I'll start with how the starting design sits on its target. The target is a carrier domain-containing protein from Oceanospirillales, and the sequence used may be just one domain of it. Carrier domains are small helical proteins that ferry covalently attached intermediates between enzymes. The binder is a 90-residue minibinder. Every structure and every outcome below is computed, not measured, so experiments could disagree.

Target sequence: MSTQMKVLNTLILLLEQKAVLGTDRTRADIIGNPCFMLSDILDSVDKVEFFLLLENAFNINVPDQDQDLLETFAQVVEYVDKVLCP

Starting binder sequence: SLAELKGKIKSMKVDSKGLEVEFEDGKIKTLFRLATPEVNGVPVKLSKKKMKKLLKKREEFIDKNADRIPKKYRRMAKQLIKDVLKRVQQ

Modelled complex:
């Protein structure tokens, strides 16, 4: 499974736990526009929870300062790719 | 939109599961849970450090949105956070 798809699955998992709207449409929207701002769909608690799930899914650590710089879905995918394959 | 506590709030509920908000359009948002995020119904294992970070951020969210969350529910939610933190430290 690609990094992008694992990151997307992690994001969708979080949204489903948060009493979410049509996640199939959300998945398609993200695939069509991977540069969207995470803040468009995640509040500040959601973003912390997203990174916790992400760290678990990839077995990595994402320092707080890096989390603050990761604003878009695409940036997260690039970051994880770099961490996994430096 | 799930970014911050936006929209007209119809009702709130605080119980052992956490703080839940129902909006006027019928959407429901869980603002926090007592347990960590789950994968297939199983809570993700977190270090004490990461759990404290999560709980601190949840408390900050309550404070940041205090004008929209009645004092009764803010107090109840913070007490739940304290109870979880106490159990984690044991």
């Amino acid at each position: 499974m690609s990094t992008q798809m694992k990151v997307l699955n992690t994001l969708i998992l979080l949204l489903e736990q948060k009493a979410v709207l049509g996640t199939d449409r959300t998945r398609a929207d993200i695939i069509g526009n991977p540069c969207f701002m995470l803040s468009d769909i995640l509040d500040s608690v959601d973003k912390v929870e997203f990174f916790l799930l992400l760290e678990n899914a990839f077995n990595i650590n994402v320092p707080d300062q890096d989390q603050d710089l990761l604003e878009t879905f695409a940036q997260v995918v690039e970051y994880v790719d770099k961490v996994l394959c430096p | 939109s799930l970014a911050e506590l936006k929209g007209k709030i119809k009702s709130m509920k605080v119980d052992s599961k956490g703080l839940e908000v129902e909006f006027e359009d019928g959407k429901i948002k869980t603002l926090f849970r007592l347990a960590t995020p789950e994968v297939n119904g199983v809570p993700v294992k977190l270090s004490k450090k990461k759990m404290k970070k999560l709980l601190k951020k949840r408390e900050e969210f309550i404070d940041k949105n205090a004008d929209r969350i009645p004092k009764k529910y803010r107090r109840m939610a913070k007490q739940l956070i304290k109870d979880v933190l106490k159990r984690v430290q044991q």

Three stretches of the binder face the target. The first is its third strand, where the backbone of Thr30 hydrogen-bonds to target Lys18, Arg33 reaches the backbone of target Gln17, and Lys29 forms salt bridges with target Asp43 and Asp46. Next is a loop, with Pro37 against target Glu49 and Leu53, Val39 against Leu13, Val44 against Asn56 and Leu46 against Leu52. Last is the first helix, which pairs its charges with target acids (Lys50 with Glu55, Lys53 with Asp64, Arg58 with Glu49) and lays Leu54, Lys57 and Phe61 over a greasy patch around target Val45, Val48 and Leu52. This design is the first reference, and each mutant is compared with the best design so far.

The first mutant is A3S. Ala3 is in a loop near the binder's N-terminus and makes only light contact with target Ser39 to Asp43. Predicted affinity is lower, and the model no longer settles on a reliable placement for the binder. Serine adds just one hydroxyl, and the contacts don't explain why that matters. The reference stays.

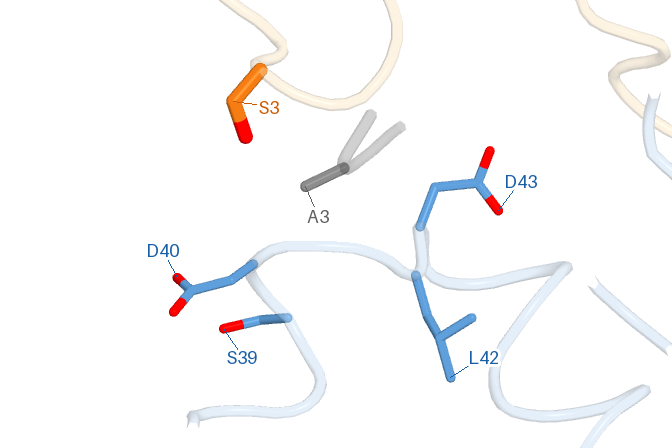
A3S, with the old side chain in gray, the new one in orange and target Ser39, Asp40, Leu42 and Asp43 in blue. Here and below, any dashes link polar atoms that lie close in one sampled model; the description keeps to bonds found in a majority of the models.

Next comes K57A, on the first helix, where the lysine's chain lies against target Val48. Predicted affinity is higher, so K57A joins the reference. Ala57 itself only grazes target Val45 and Val48, but its neighbours gain: Ile28 now meets target Val20, Lys50 hydrogen-bonds to Asn61, and Leu54 reaches Val48. My inference is that a long charged side chain is a poor match for two valines, and a small one leaves room for the residues around it.

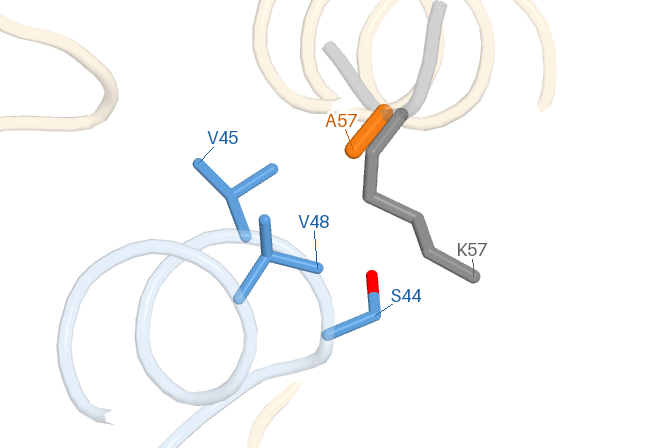
K57A, with target Ser44, Val45 and Val48.

T30Q is a change on the third strand. Thr30 pairs backbone to backbone with target Lys18 and also rests against that residue. Predicted affinity is essentially unchanged, and the reference stays. Gln30 has only loose contact with target Gln17 and Lys18, and the modelled strand pairing is no longer seen. Why losing it costs nothing is not clear from the contacts.

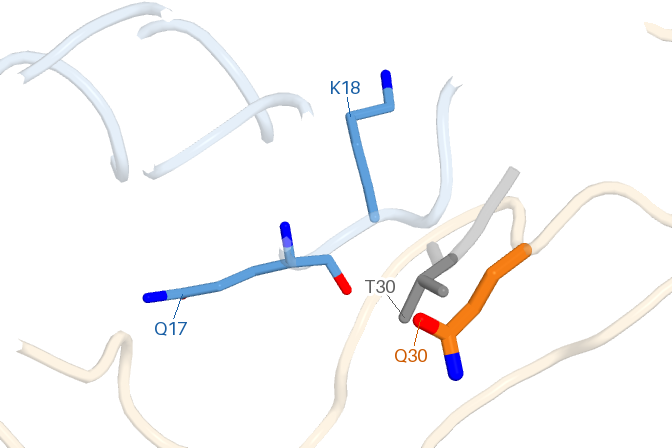
T30Q, with target Gln17 and Lys18.

A57K/Q89N puts the lysine back at 57 and adds a change on the second helix, where Gln89 has no lasting contact with the target. Predicted affinity is lower, and neither change is kept. Lys57 lies along target Val48 again, Asn89 touches nothing, and Ile28 loses its contact with Val20. The two changes came together, but this agrees with K57A, and the likely reason is the same mismatch between a charged chain and a greasy patch.

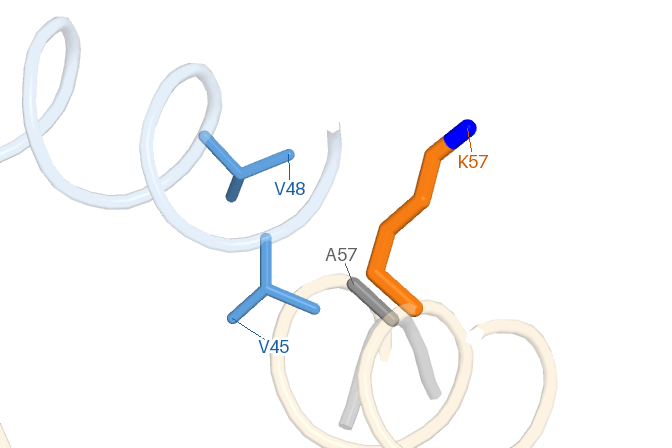
A57K, with target Val45 and Val48.

T30V/L46A is another pair. Thr30 is the strand residue paired with target Lys18, and Leu46 is a loop residue resting against target Leu52. Predicted affinity is higher, and both changes enter the reference. Val30 keeps its backbone pairing and its contact with Lys18, while Ala46 only brushes Leu52. Elsewhere, Lys29 loses its salt bridge with target Asp43 and Val39 its contact with Leu13. On paper that is a net loss of contacts, so they don't account for the gain, and nothing here says which change is responsible.

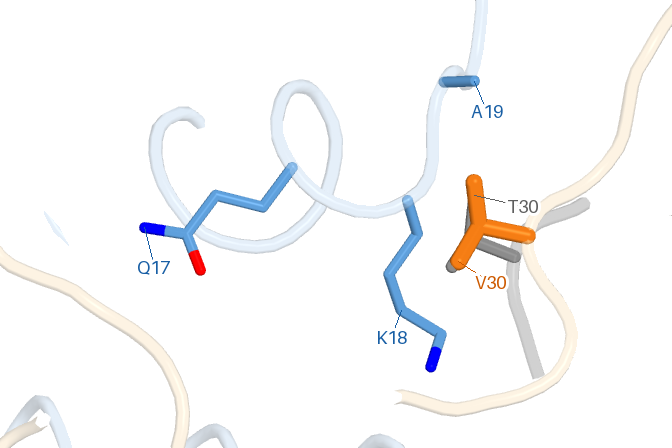
T30V, with target Gln17, Lys18 and Ala19.

P37N is in the loop after the third strand, where Pro37 nestles against target Glu49, Leu52 and Leu53. Predicted affinity is lower, so the reference keeps its proline. Asn37 has no lasting contact with the target, and neighbouring Glu38 loses its backbone hydrogen bond to target Gln17. Lys29 regains salt bridges with Asp43 and Asp46, and Val39 now touches Glu49, yet these don't make up the difference. A likely reason is that asparagine is polar and gives the two leucines little to hold.

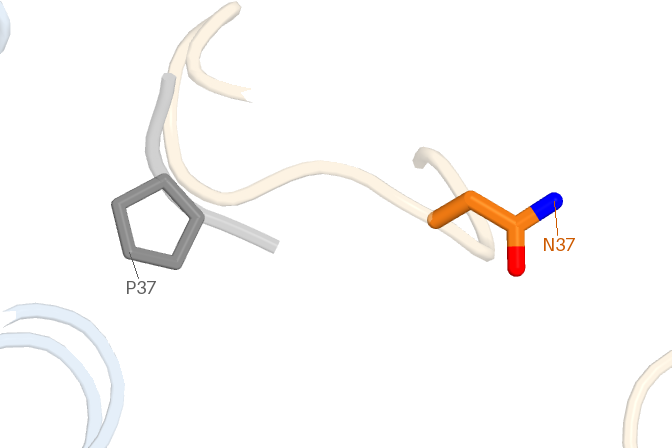
P37N, with the old binder laid onto the new pose; no target residue is close enough to be drawn.

R33L/R58L replaces two arginines with leucine. Arg33, on the strand, lightly touches target Gln17 and Glu49. Arg58, on the first helix, forms a salt bridge with Glu49 and also lies against Val45. Predicted affinity is much lower, and the model finds no dependable placement, so there are no new contacts to read. The reference stays. Losing two positive charges beside an acidic residue is a plausible cause, but the pair can't show which arginine matters more.

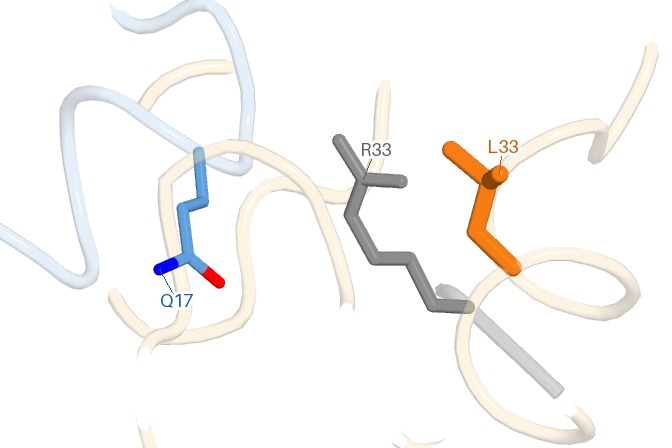
R33L, with the variant laid onto the earlier design's pose and target Gln17 shown.

L54F is on the first helix. Leu54 sits in the middle of the greasy patch, against target Val48, Glu49 and Leu52. Predicted affinity is much lower, and the change is dropped. Phe54 touches the same three residues, so the contact list doesn't explain the drop. The ring is bulkier than leucine, and it may simply fit poorly there.

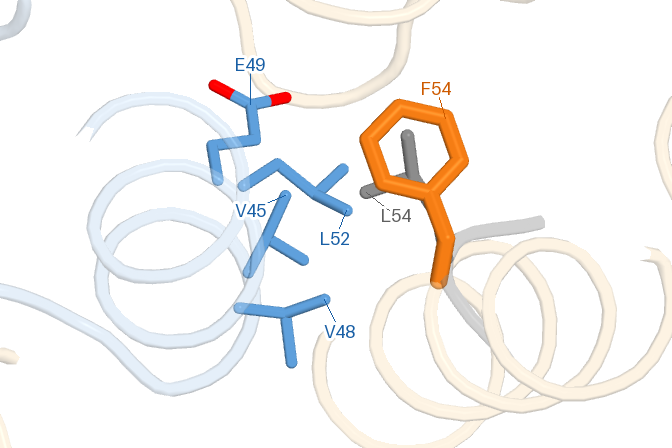
L54F, with target Val45, Val48, Glu49 and Leu52.

I28Y/V44F enlarges two side chains at once. Ile28, on the third strand, only skims target Ala19, and Val44, in the loop, rests against target Asn56. Predicted affinity is much lower, with no trustworthy placement of the binder. The reference is unchanged. Two aromatic rings arrive together here, so excess bulk is a reasonable guess, but the blame can't be assigned to either one.

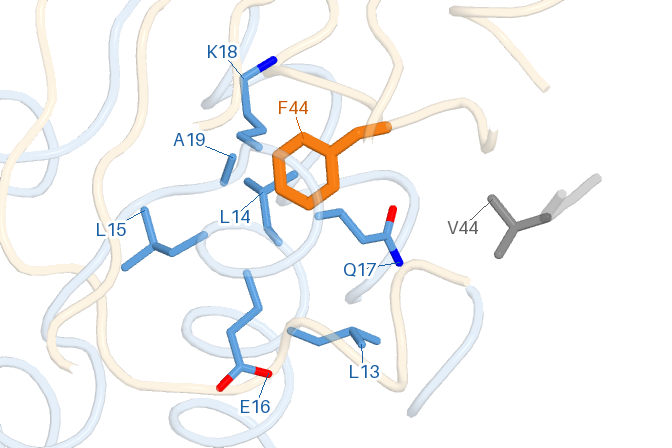
V44F, with the variant laid onto the earlier design's pose and target Leu13 through Ala19 shown.

F32L is on the third strand, where Phe32 makes only slight contact with target Lys18 and Val45. Predicted affinity is much higher, and Leu32 becomes part of the reference. It now sits firmly against Val45, and Arg33 next door settles against Lys18. Pro37 loses Leu52 and Leu53 but keeps Glu49. I'd infer that the smaller, non-aromatic side chain suits the space beside Val45 better than the ring does.

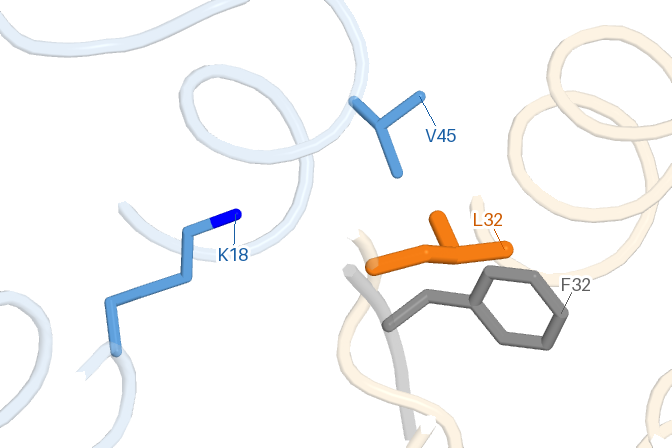
F32L, with target Lys18 and Val45.

L32I stays at the same position and swaps the leucine, now against target Val45, for its isomer. Predicted affinity is much lower, so leucine stays. Ile32 has no lasting contact with the target, and the strand suffers too: Val30 loses its backbone pairing and its contact with Lys18, and Leu31 loses its backbone hydrogen bond to the same residue. The two side chains are equally greasy and equal in size, so shape is the likely difference, since isoleucine branches right next to the backbone.

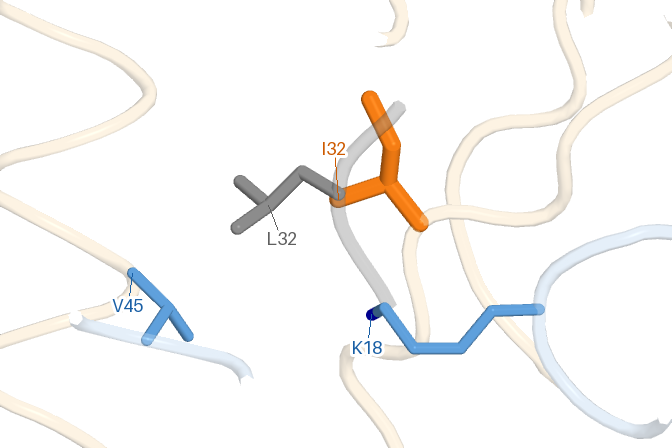
L32I, with target Lys18 and Val45.

A46V/L54H combines a loop change with a helix change. Ala46 just brushes target Leu52, while Leu54 is the residue set against Val48, Glu49 and Leu52. Predicted affinity is much lower, no reliable placement comes out, and the reference stands. A polar histidine among greasy neighbours is a plausible culprit, though Val46 can't be cleared.

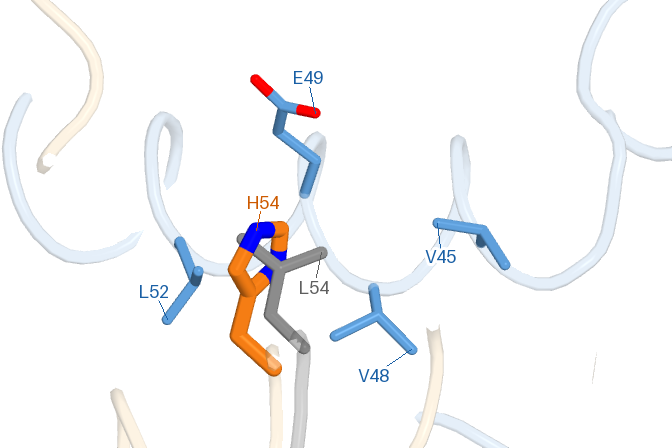
L54H, with target Val45, Val48, Glu49 and Leu52.

R33E reverses a charge on the third strand. In the current reference Arg33 is well engaged, with a hydrogen bond to target Gln17, a salt bridge with Glu49, and contact with Lys18 as well. Predicted affinity is lower, and arginine stays. Glu33 still lies against Lys18 but now sits close to Glu49, so repulsion between two negative charges is the likely reason.

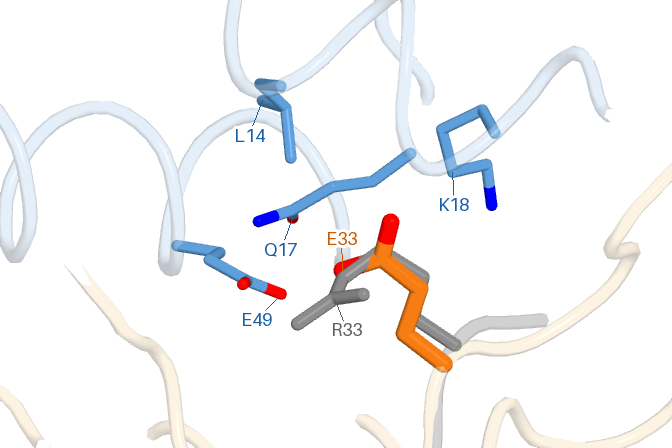
R33E, with target Leu14, Gln17, Lys18 and Glu49.

P37V returns to the loop proline, which in this reference rests against target Glu49. Predicted affinity is much lower, and the model loses its grip on where the binder sits. The proline is kept. Valine is greasy too, so polarity can't be the whole story at this position; proline's rigid ring may help hold the loop in shape.

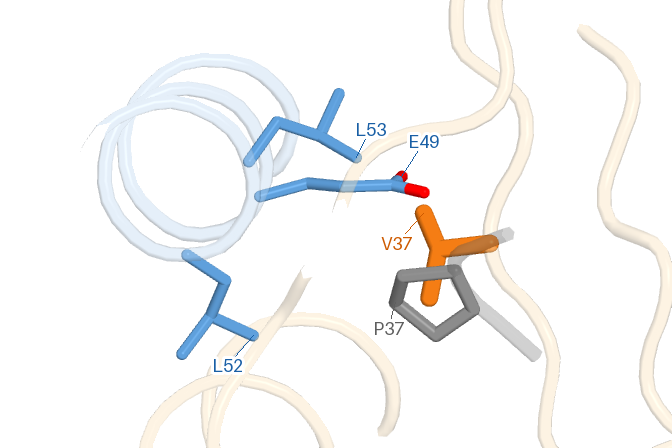
P37V, with the variant laid onto the earlier design's pose and target Glu49, Leu52 and Leu53 shown.

R33L tests leucine at 33 alone, in place of the arginine that bonds to target Gln17 and Glu49. Predicted affinity is about the same, so the reference doesn't move. Leu33 rests against Gln17 and Lys18, and Leu2 picks up target Ile41. Greasy contact may offset the lost salt bridge. This also hints that R58L did much of the damage in the earlier double mutant, although the reference was different then.

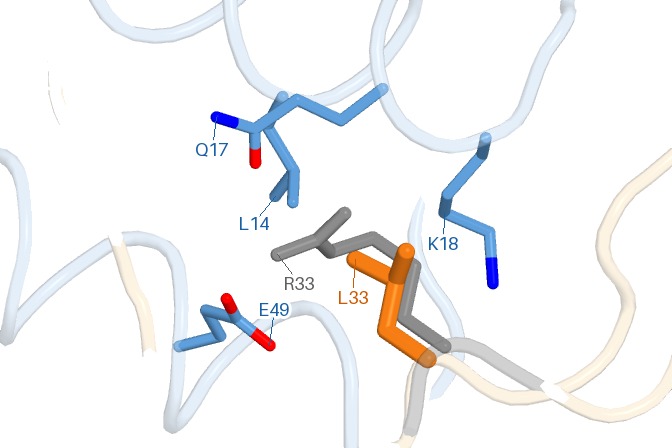
R33L, with target Leu14, Gln17, Lys18 and Glu49.

K29R/E38K changes two residues at the edge of the site. Lys29 lightly touches target Lys18 and Ala19, and Glu38 does the same with Leu13, Gln17 and Leu53. Predicted affinity is level with the reference, which therefore stays. Arg29 now rests against target Val20, and the backbone of residue 38 hydrogen-bonds to Gln17. Those small gains don't show up in the outcome, perhaps because both positions are peripheral.

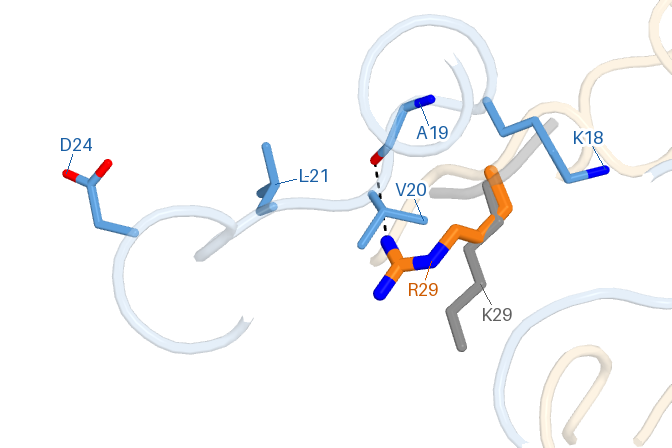
K29R, with target Lys18, Ala19, Val20, Leu21 and Asp24.

The best design overall is therefore the starting sequence with T30V/F32L/L46A/K57A, and its predicted affinity is much higher than the starting design's.

Final binder sequence: SLAELKGKIKSMKVDSKGLEVEFEDGKIKVLLRLATPEVNGVPVKASKKKMKKLLKAREEFIDKNADRIPKKYRRMAKQLIKDVLKRVQQ

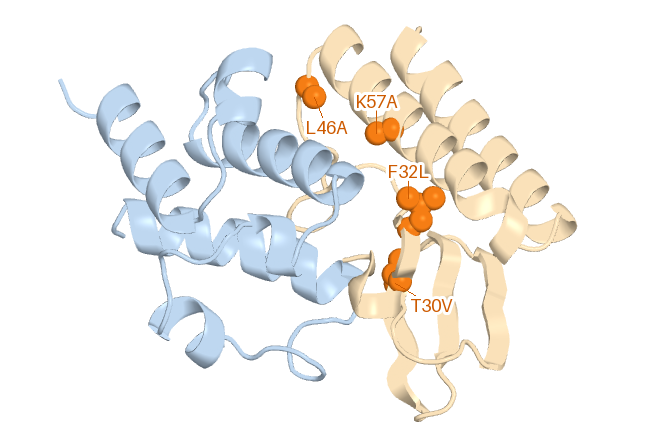
The whole final complex, with the target in pale blue, the binder in pale orange and the side chains that differ from the start as orange spheres.

So what does this target want from a binder, as far as the predictions go? They favor a compact greasy core over Val45, Val48 and Leu52, ringed by positive charge. At 54 they favor leucine: phenylalanine alone is much worse, and histidine fails in a pair. At 32 they favor leucine over both phenylalanine and isoleucine, so shape counts as well as greasiness. At 57 a small alanine is preferred to lysine. Pro37 looks hard to replace, since both asparagine and valine lose ground.

Around that core, the target's acids call for basic partners. Arg58 pairs with Glu49, Lys50 with Glu55, and Lys53 with Asp64. The two lysines were never varied, and Arg58 was changed only alongside Arg33, so their importance is inferred from contacts. Position 33 accepts arginine or leucine, but a negative charge facing Glu49 is best avoided.

On the strand, backbone pairing with Lys18 is present in the best design, yet T30Q shows that losing it isn't always costly. Valine at 30 with alanine at 46 is a good combination whose credit can't be split. Positions 29 and 38 tolerate the one pair of changes tried. I'd avoid adding bulky aromatics at 28 and 44 together, and I'd leave Ala3 alone, even though the contacts don't say why it matters.